# Substitutions in a minibinder against a MarR family transcriptional regulator

The target was a MarR family transcriptional regulator: MSGSSSGTGGDKTEAKTRAEAPKERTDAVERLTAAGRENSAATVMFHSAVAARQGLSATESKTLDLLERGGPLTAKELAARTELAPASVTGLVDRLEGKGFVRRVKHPTDKRRVLIEIRREKLADLAAVFEDWKREVDELCEEFTVAELETVIRFFQGATERQRRATARLAE

Starting binder: PNIPIDYPGLYLRMIRPDAGELIDDYFREMEGLAQSPEDLDYVESQHFLMKLVLRHYRRRKAQ

Predicted complex (target, then binder):
Amino acid sequence: MSGSSSGTGGDKTEAKTRAEAPKERTDAVERLTAAGRENSAATVMFHSAVAARQGLSATESKTLDLLERGGPLTAKELAARTELAPASVTGLVDRLEGKGFVRRVKHPTDKRRVLIEIRREKLADLAAVFEDWKREVDELCEEFTVAELETVIRFFQGATERQRRATARLAE
Amino acid sequence: PNIPIDYPGLYLRMIRPDAGELIDDYFREMEGLAQSPEDLDYVESQHFLMKLVLRHYRRRKAQ
């Protein structure tokens, strides 16, 4: 029985590694934190670019939601549902049409009336931006093992929980 | 806008059965970060837009 063989060969290396473990951990945490800050900054820039391309107010987005769910509506129907004055609805529709989100079409049974209709091809363009990003994320994730992904997940979940608690404490 | 919205993270949530609730909870949290009426308008606008995109995504996946 060689009770000392493994200890002798590795003691110096293991002792040096253990003596430096607090510094190595500190360095790794600093690199992780810096990478996280850089990723957050890049994420903010991407999100700002997406938002800038849309430039939609809450009222404009609500109007699109109504049109997507309920189909084409007249300006009068939009005014009622958005609680806006008729002149405000005209400006709202003009802005949405100019941004490519809606079109004006003639009412099928009353040609004196105009319907505002969502452009579904624009919705597809918006969804494509997010689908393209998912493809980028999927490609990145393929560079990692499942075990490595599980570790990353655990870190993000823990960080999120701690941030939420810290936010709640500041609101007290 | 002063409110950073994590669109990549929200999109990854959209494939879940409870995506609508997760999106609503996320934007409720973002409302808590608002410091101006302009911030609130921005957050509400993005919330409606994300729900619109979610319905589009679900319509495509149901086919």
């Amino acid at each position: 029985m060689s009770g000392s063989s493994s200890g002798t060969g590795g003691d110096k290396t293991e002792a040096k590694t253990r003596a430096e473990a607090p510094k190595e951990r500190t360095d790794a945490v600093e690199r992780l934190t810096a990478a996280g800050r850089e990723n957050s900054a890049a994420t903010v820039m991407f999100h700002s670019a997406v938002a800038a391309r849309q430039g939609l107010s809450a009222t404009e987005s609500k109007t699109l939601d109504l049109l997507e769910r309920g189909g084409p509506l007249t300006a009068k129907e939009l005014a009622a549902r958005t609680e806006l004055a008729p002149a405000s609805v005209t400006g709202l529709v003009d802005r949405l049409e100019g941004k490519g989100f809606v079109r004006r079409v003639k009412h099928p049974t009353d040609k004196r009336r105009v319907l505002i209709e969502i452009r579904r091809e624009k919705l597809a363009d918006l969804a494509a931006v997010f689908e393209d990003w998912k493809r980028e994320v999927d490609e990145l994730c393929e560079e990692f093992t499942v075990a490595e992904l599980e570790t990353v997940i655990r870190f993000f979940q823990g960080a999120t929980e701690r941030q939420r608690r810290a936010t709640a404490r500041l609101a007290e | 806008p002063n409110i950073p919205i994590d669109y990549p993270g929200l999109y990854l949530r959209m494939i879940r059965p409870d995506a609508g609730e997760l999106i609503d909870d996320y934007f409720r949290e973002m409302e808590g970060l608002a410091q101006s009426p302009e911030d609130l308008d921005y957050v509400e606008s993005q919330h409606f837009l994300m729900k619109l995109v979610l319905r589009h995504y679900r319509r495509r996946k149901a086919q």

All structures and binding effects described here were predicted by computer rather than measured.

## Y11W

For binding to the target, Y11W was predicted to be neutral. In the binder's first helix, Y11 had rested against target F130, E131 and K134, whereas tryptophan kept only K134. The narrower contact carried no evident penalty, but brought no advantage, and tyrosine stayed.

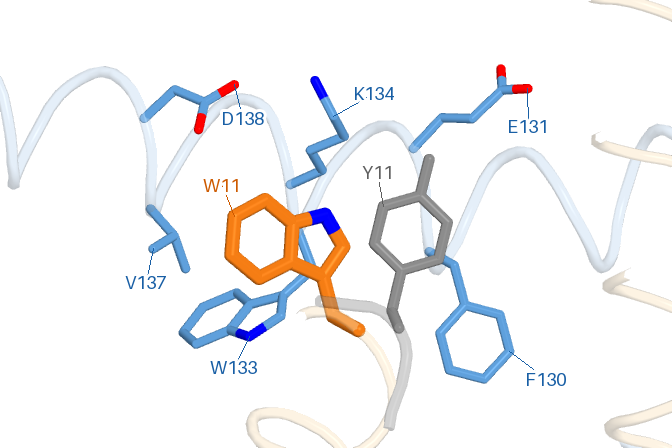
Y11W, with the old side chain in gray, the new one in orange, and target residues including F130, E131 and K134 in blue. These views use one predicted model apiece and draw its polar contacts as dashes; the discussion ignores those that don't recur across predictions.

## I5A

For the I5A variant, expected binding was on par with the starting design's. I5, in the binder's N-terminal loop, had made a backbone hydrogen bond to target H47. Alanine held no steady contact, while binder L12 picked up target V137, possibly in compensation. The substitution was not kept.

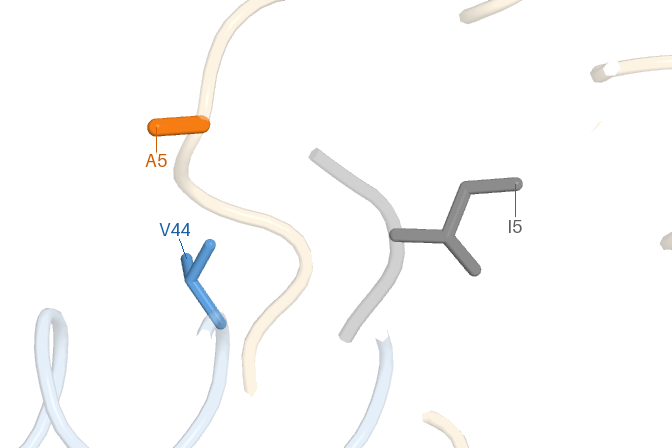
I5A near target V44, with the old binder laid onto the new pose.

## E44L

The computed verdict on E44L was no change in binding. E44, in the binder's third helix, had packed against target A58, which leucine only grazed. A hydrophobic side chain apparently found little to bury here, and glutamate remained.

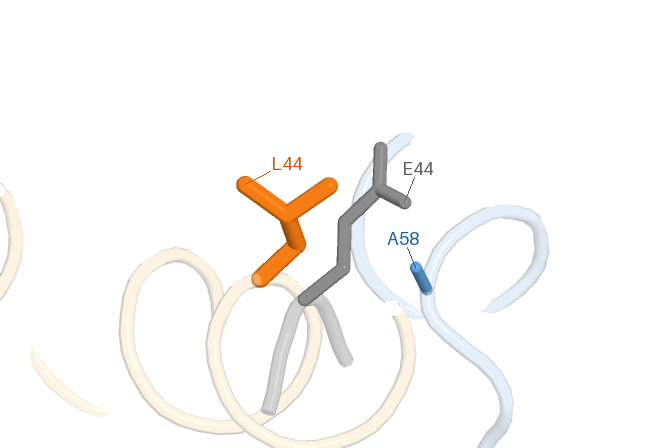
E44L beside target A58.

## S45H

With S45H, the complex was predicted to be less stable than with the starting binder. S45, in the third helix, had nestled against target S57 and A58, hydrogen bonding to S61 and to the backbone of L56 and S57. The histidine variant could not be placed reliably, so its contacts were unknown. The ring was plausibly too large for a site suited to a small hydroxyl, and serine stayed.

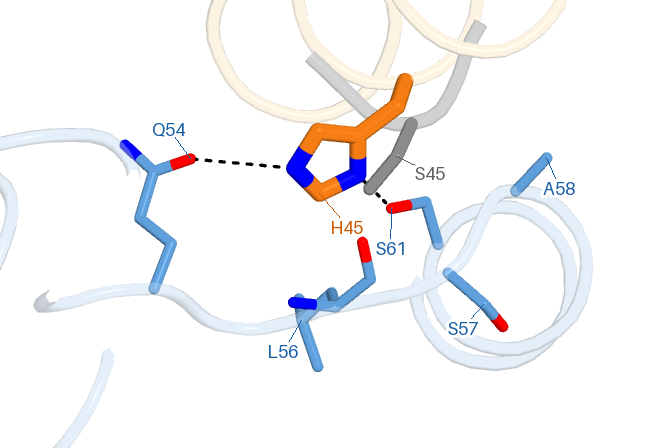
S45H among target Q54, L56, S57, A58 and S61.

## S45L

Under S45L, predicted affinity moved downward. This variant also gave no trustworthy bound structure. Leucine is bulkier than serine and has no side-chain group for hydrogen bonding, either of which could have hurt beside the target's L56–S57 loop. The starting binder remained the best design so far.

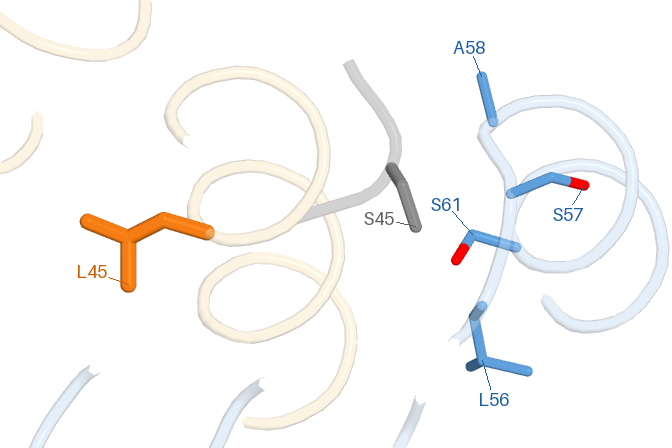
S45L laid onto the earlier design's pose, beside target L56, S57, A58 and S61.

## P8M

P8M was beneficial for modelled binding. In the first helix, P8 had touched target F46, H47 and W133. Methionine kept these and reached T43, while binder Q46 gained a hydrogen bond to target Q54. A longer, flexible nonpolar chain probably fitted this aromatic patch more closely. P8M was carried forward.

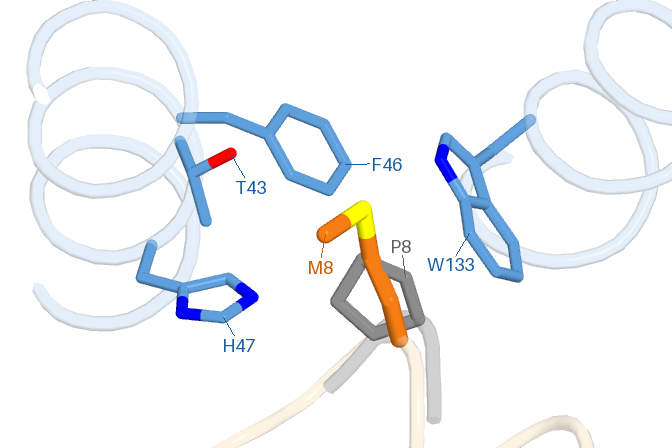
P8M against target T43, F46, H47 and W133.

## M8W

The M8W variant was expected to bind more weakly than the best design so far. Tryptophan kept target W133, reached V137 and made a backbone hydrogen bond to H47, but gave up methionine's packing against T43, F46 and H47. The rigid indole seemed unable to settle into the same space, so methionine stayed.

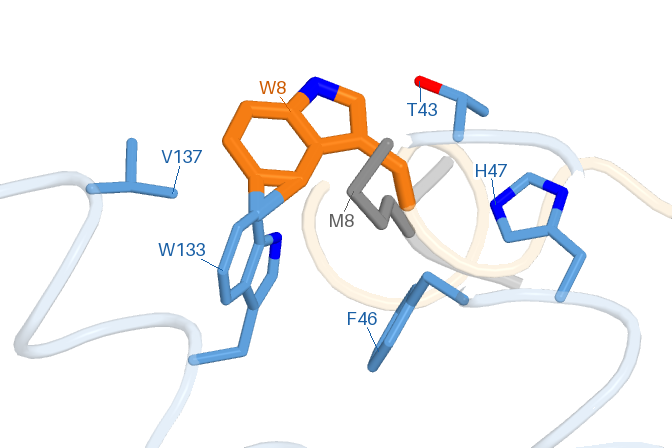
M8W with target T43, F46, H47, W133 and V137.

## I5V

The prediction for I5V was no change in binding. Valine preserved isoleucine's backbone hydrogen bond to target H47. Together with the alanine result, this suggested that side-chain size mattered little at this loop position. Isoleucine was retained.

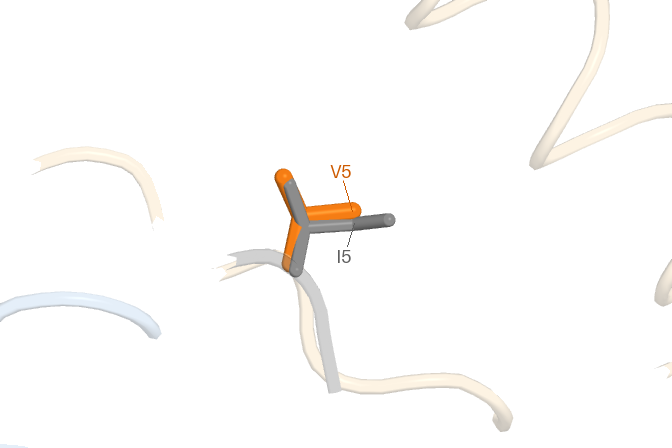
I5V, with no target residue close enough to be drawn.

## S45M

Once the binder acquired S45M, the modelled complex was less stable. Methionine lay against target L56, S57 and A58 but made none of serine's hydrogen bonds. Elsewhere, binder D6, M8 and Q46 lost their contacts with target H47, F46 and Q54, respectively. As with histidine and leucine, the likely problem was bulk where a small polar group fitted. Serine stayed.

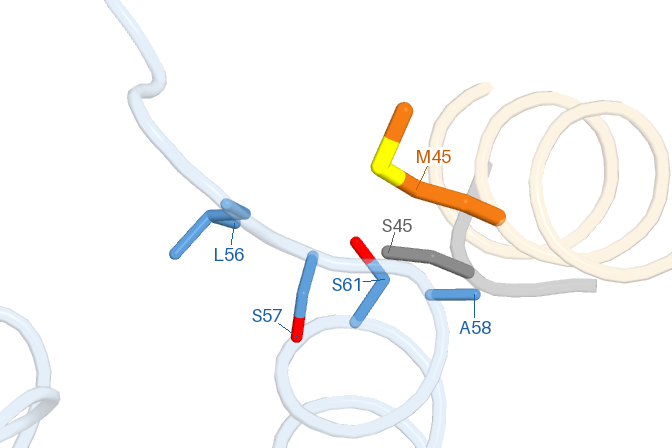
S45M beside target L56, S57, A58 and S61.

## Y42F

With Y42F, computed affinity rose. In the best design so far, Y42 of the third helix had only brushed target A51, whereas phenylalanine packed against it. Removing the hydroxyl may have let the ring sit closer to the alanine's methyl group without burying a polar atom. Y42F was kept alongside P8M.

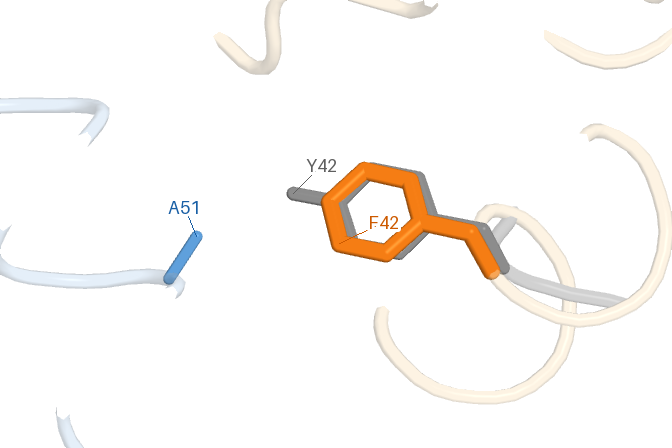
Y42F next to target A51.

## L52R

For binding to the target, L52R was predicted to be beneficial. L52, in the third helix, had contacted target L64, D65 and E68. Arginine kept these, reached L123 and formed a salt bridge with E68. It probably suited this mixed surface by offering both a hydrocarbon stem and a positive tip.

Elsewhere, binder M8 and L49 gained packing against target F130 and L126, respectively. Binder D6 and Y7 lost touch with target H47 and A51, and binder S45 lost its hydrogen bond to the backbone of target S57. L52R was carried forward.

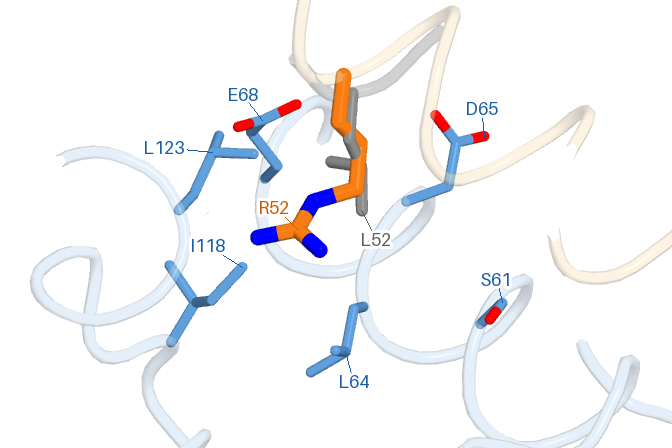
L52R among target residues including L64, D65, E68 and L123.

## V53L

For the V53L variant, expected binding was stronger than that of the best design so far. In the third helix, V53 had touched only target F130, while leucine spanned L123, A127 and F130. Its extra reach likely filled more of this hydrophobic helix face. Binder M8 also traded its contact with target F130 for packing and a backbone hydrogen bond with H47. V53L was kept.

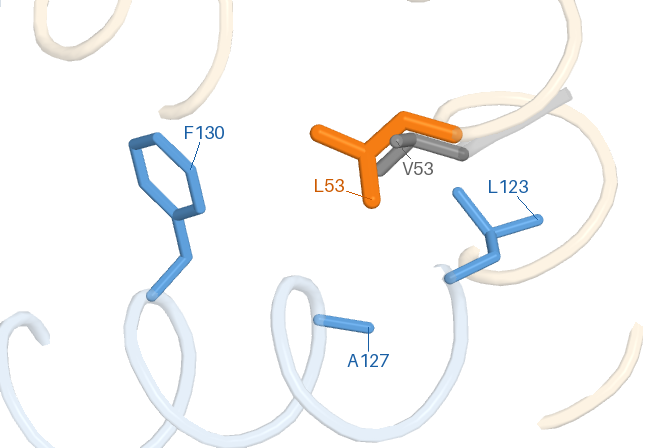
V53L against target L123, A127 and F130.

## M8P

The computed verdict on M8P, a return to the starting residue, was a loss of binding. Proline still touched target F46, H47 and W133, but the backbone hydrogen bond to H47 disappeared, consistent with proline's lack of an amide hydrogen. That bond was unlikely to be the whole explanation: tryptophan had made it and fared worse, and methionine had first outranked proline without it. Side-chain fit probably mattered too, and M8 stayed.

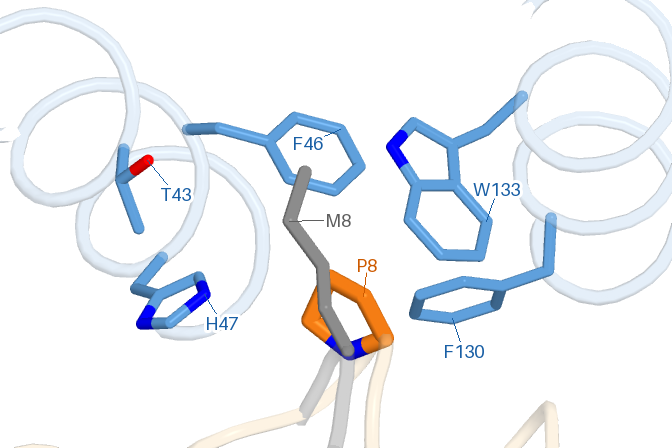
M8P with target T43, F46, H47, F130 and W133.

## R52F

With R52F, the complex was predicted to be far less stable. Phenylalanine touched target E68, I118 and L123, but lost arginine's salt bridge to E68 and its packing against L64 and D65. Binder S45 also lost a hydrogen bond to target S61, and binder L53 parted from target L123. New contacts from binder Y7, Y11 and S45 did not compensate. A rigid, uncharged ring appeared poorly matched to this partly acidic site, so arginine remained.

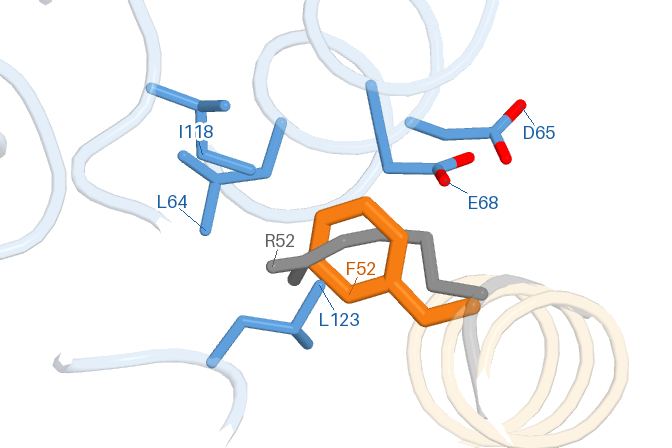
R52F among target L64, D65, E68, I118 and L123.

## R60N

Under R60N, predicted affinity hardly moved. R60, near the end of the third helix, had leaned on target E131 and formed a salt bridge with it, whereas asparagine found no lasting partner. This ion pair seemed to contribute little, perhaps because water competed for its charges. The substitution was not adopted.

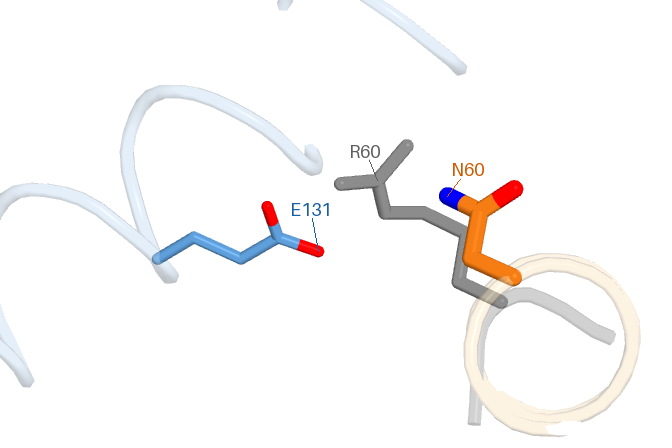
R60N near target E131.

## Y7L

Y7L was detrimental to modelled binding. At this first-helix position, both tyrosine and leucine touched target H47, V50 and F130, so the direct contacts did not explain the result. Binder Y11 gained a hydrogen bond to target E131, but binder I5 lost its backbone bond to target H47 and binder R60 its salt bridge. Both losses had been tolerated separately, so the aromatic ring may simply have fitted better. Tyrosine stayed.

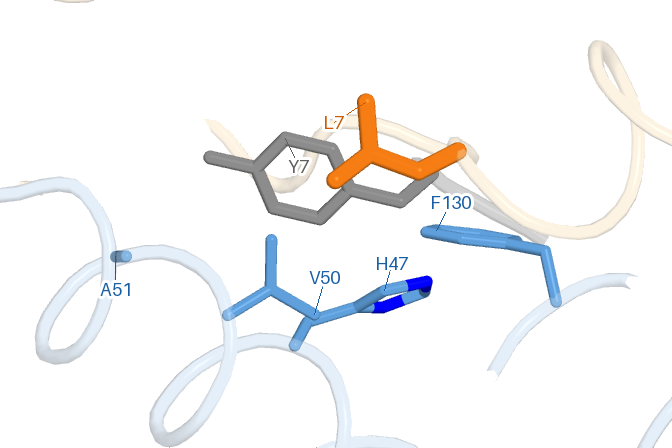
Y7L with target H47, V50, A51 and F130.

## H56R

The H56R variant was expected to bind more weakly than the best design so far. H56, in the third helix, had covered target A124 and A127, and arginine added L123. Binder Y7, Y11 and Q46 also gained contacts, but binder L53 lost its packing against target F130. The long, charged side chain may have disturbed this nonpolar patch, and histidine was retained.

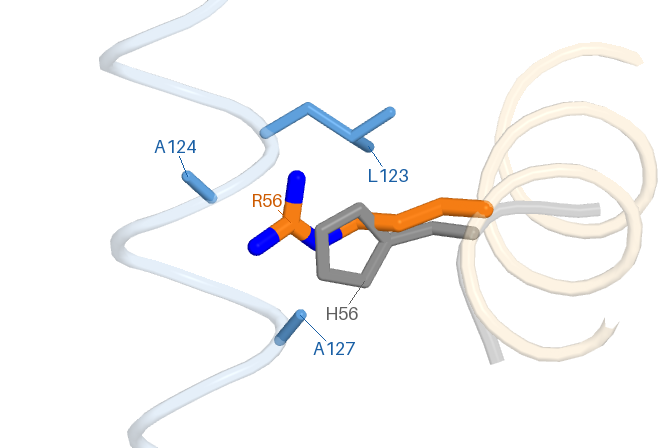
H56R against target L123, A124 and A127.

## The resulting design

The best design overall combined P8M, Y42F, L52R and V53L. It ranked far above the start in predicted binding, and its interface was modelled with confidence.

Final sequence: PNIPIDYMGLYLRMIRPDAGELIDDYFREMEGLAQSPEDLDFVESQHFLMKRLLRHYRRRKAQ

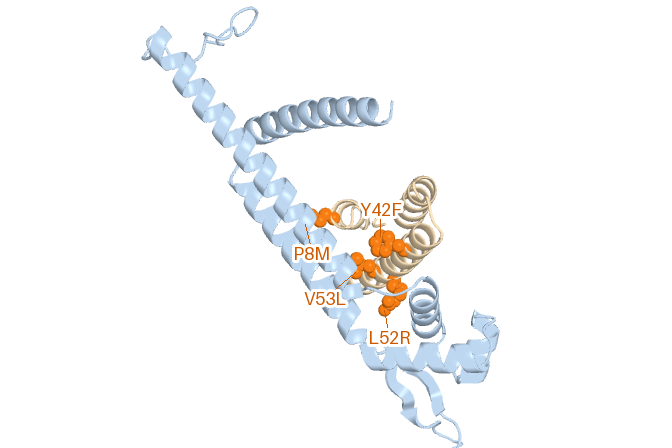
The whole final complex, with the target in pale blue, the binder in pale orange, and side chains that differ from the start as orange spheres.

## What this target wants from a binder

In the binder's first helix, the predictions favored a flexible hydrophobic residue at position 8, against target F46, H47 and W133, where methionine outranked proline and tryptophan. They also preferred tyrosine to leucine at position 7.

In the third helix, they favored a small hydrogen-bonding serine at 45 beside target L56 and S61, and arginine at 52 to pair with target E68 while packing against L64 and L123. Nonpolar side chains were preferred at 42, with phenylalanine against target A51, and at 53, with leucine across target L123, A127 and F130.

Binder positions 5, 11, 44 and 60 tolerated the substitutions tried. The predictions argued against larger residues at 45, arginine at 56 and, most strongly, phenylalanine in place of arginine at 52.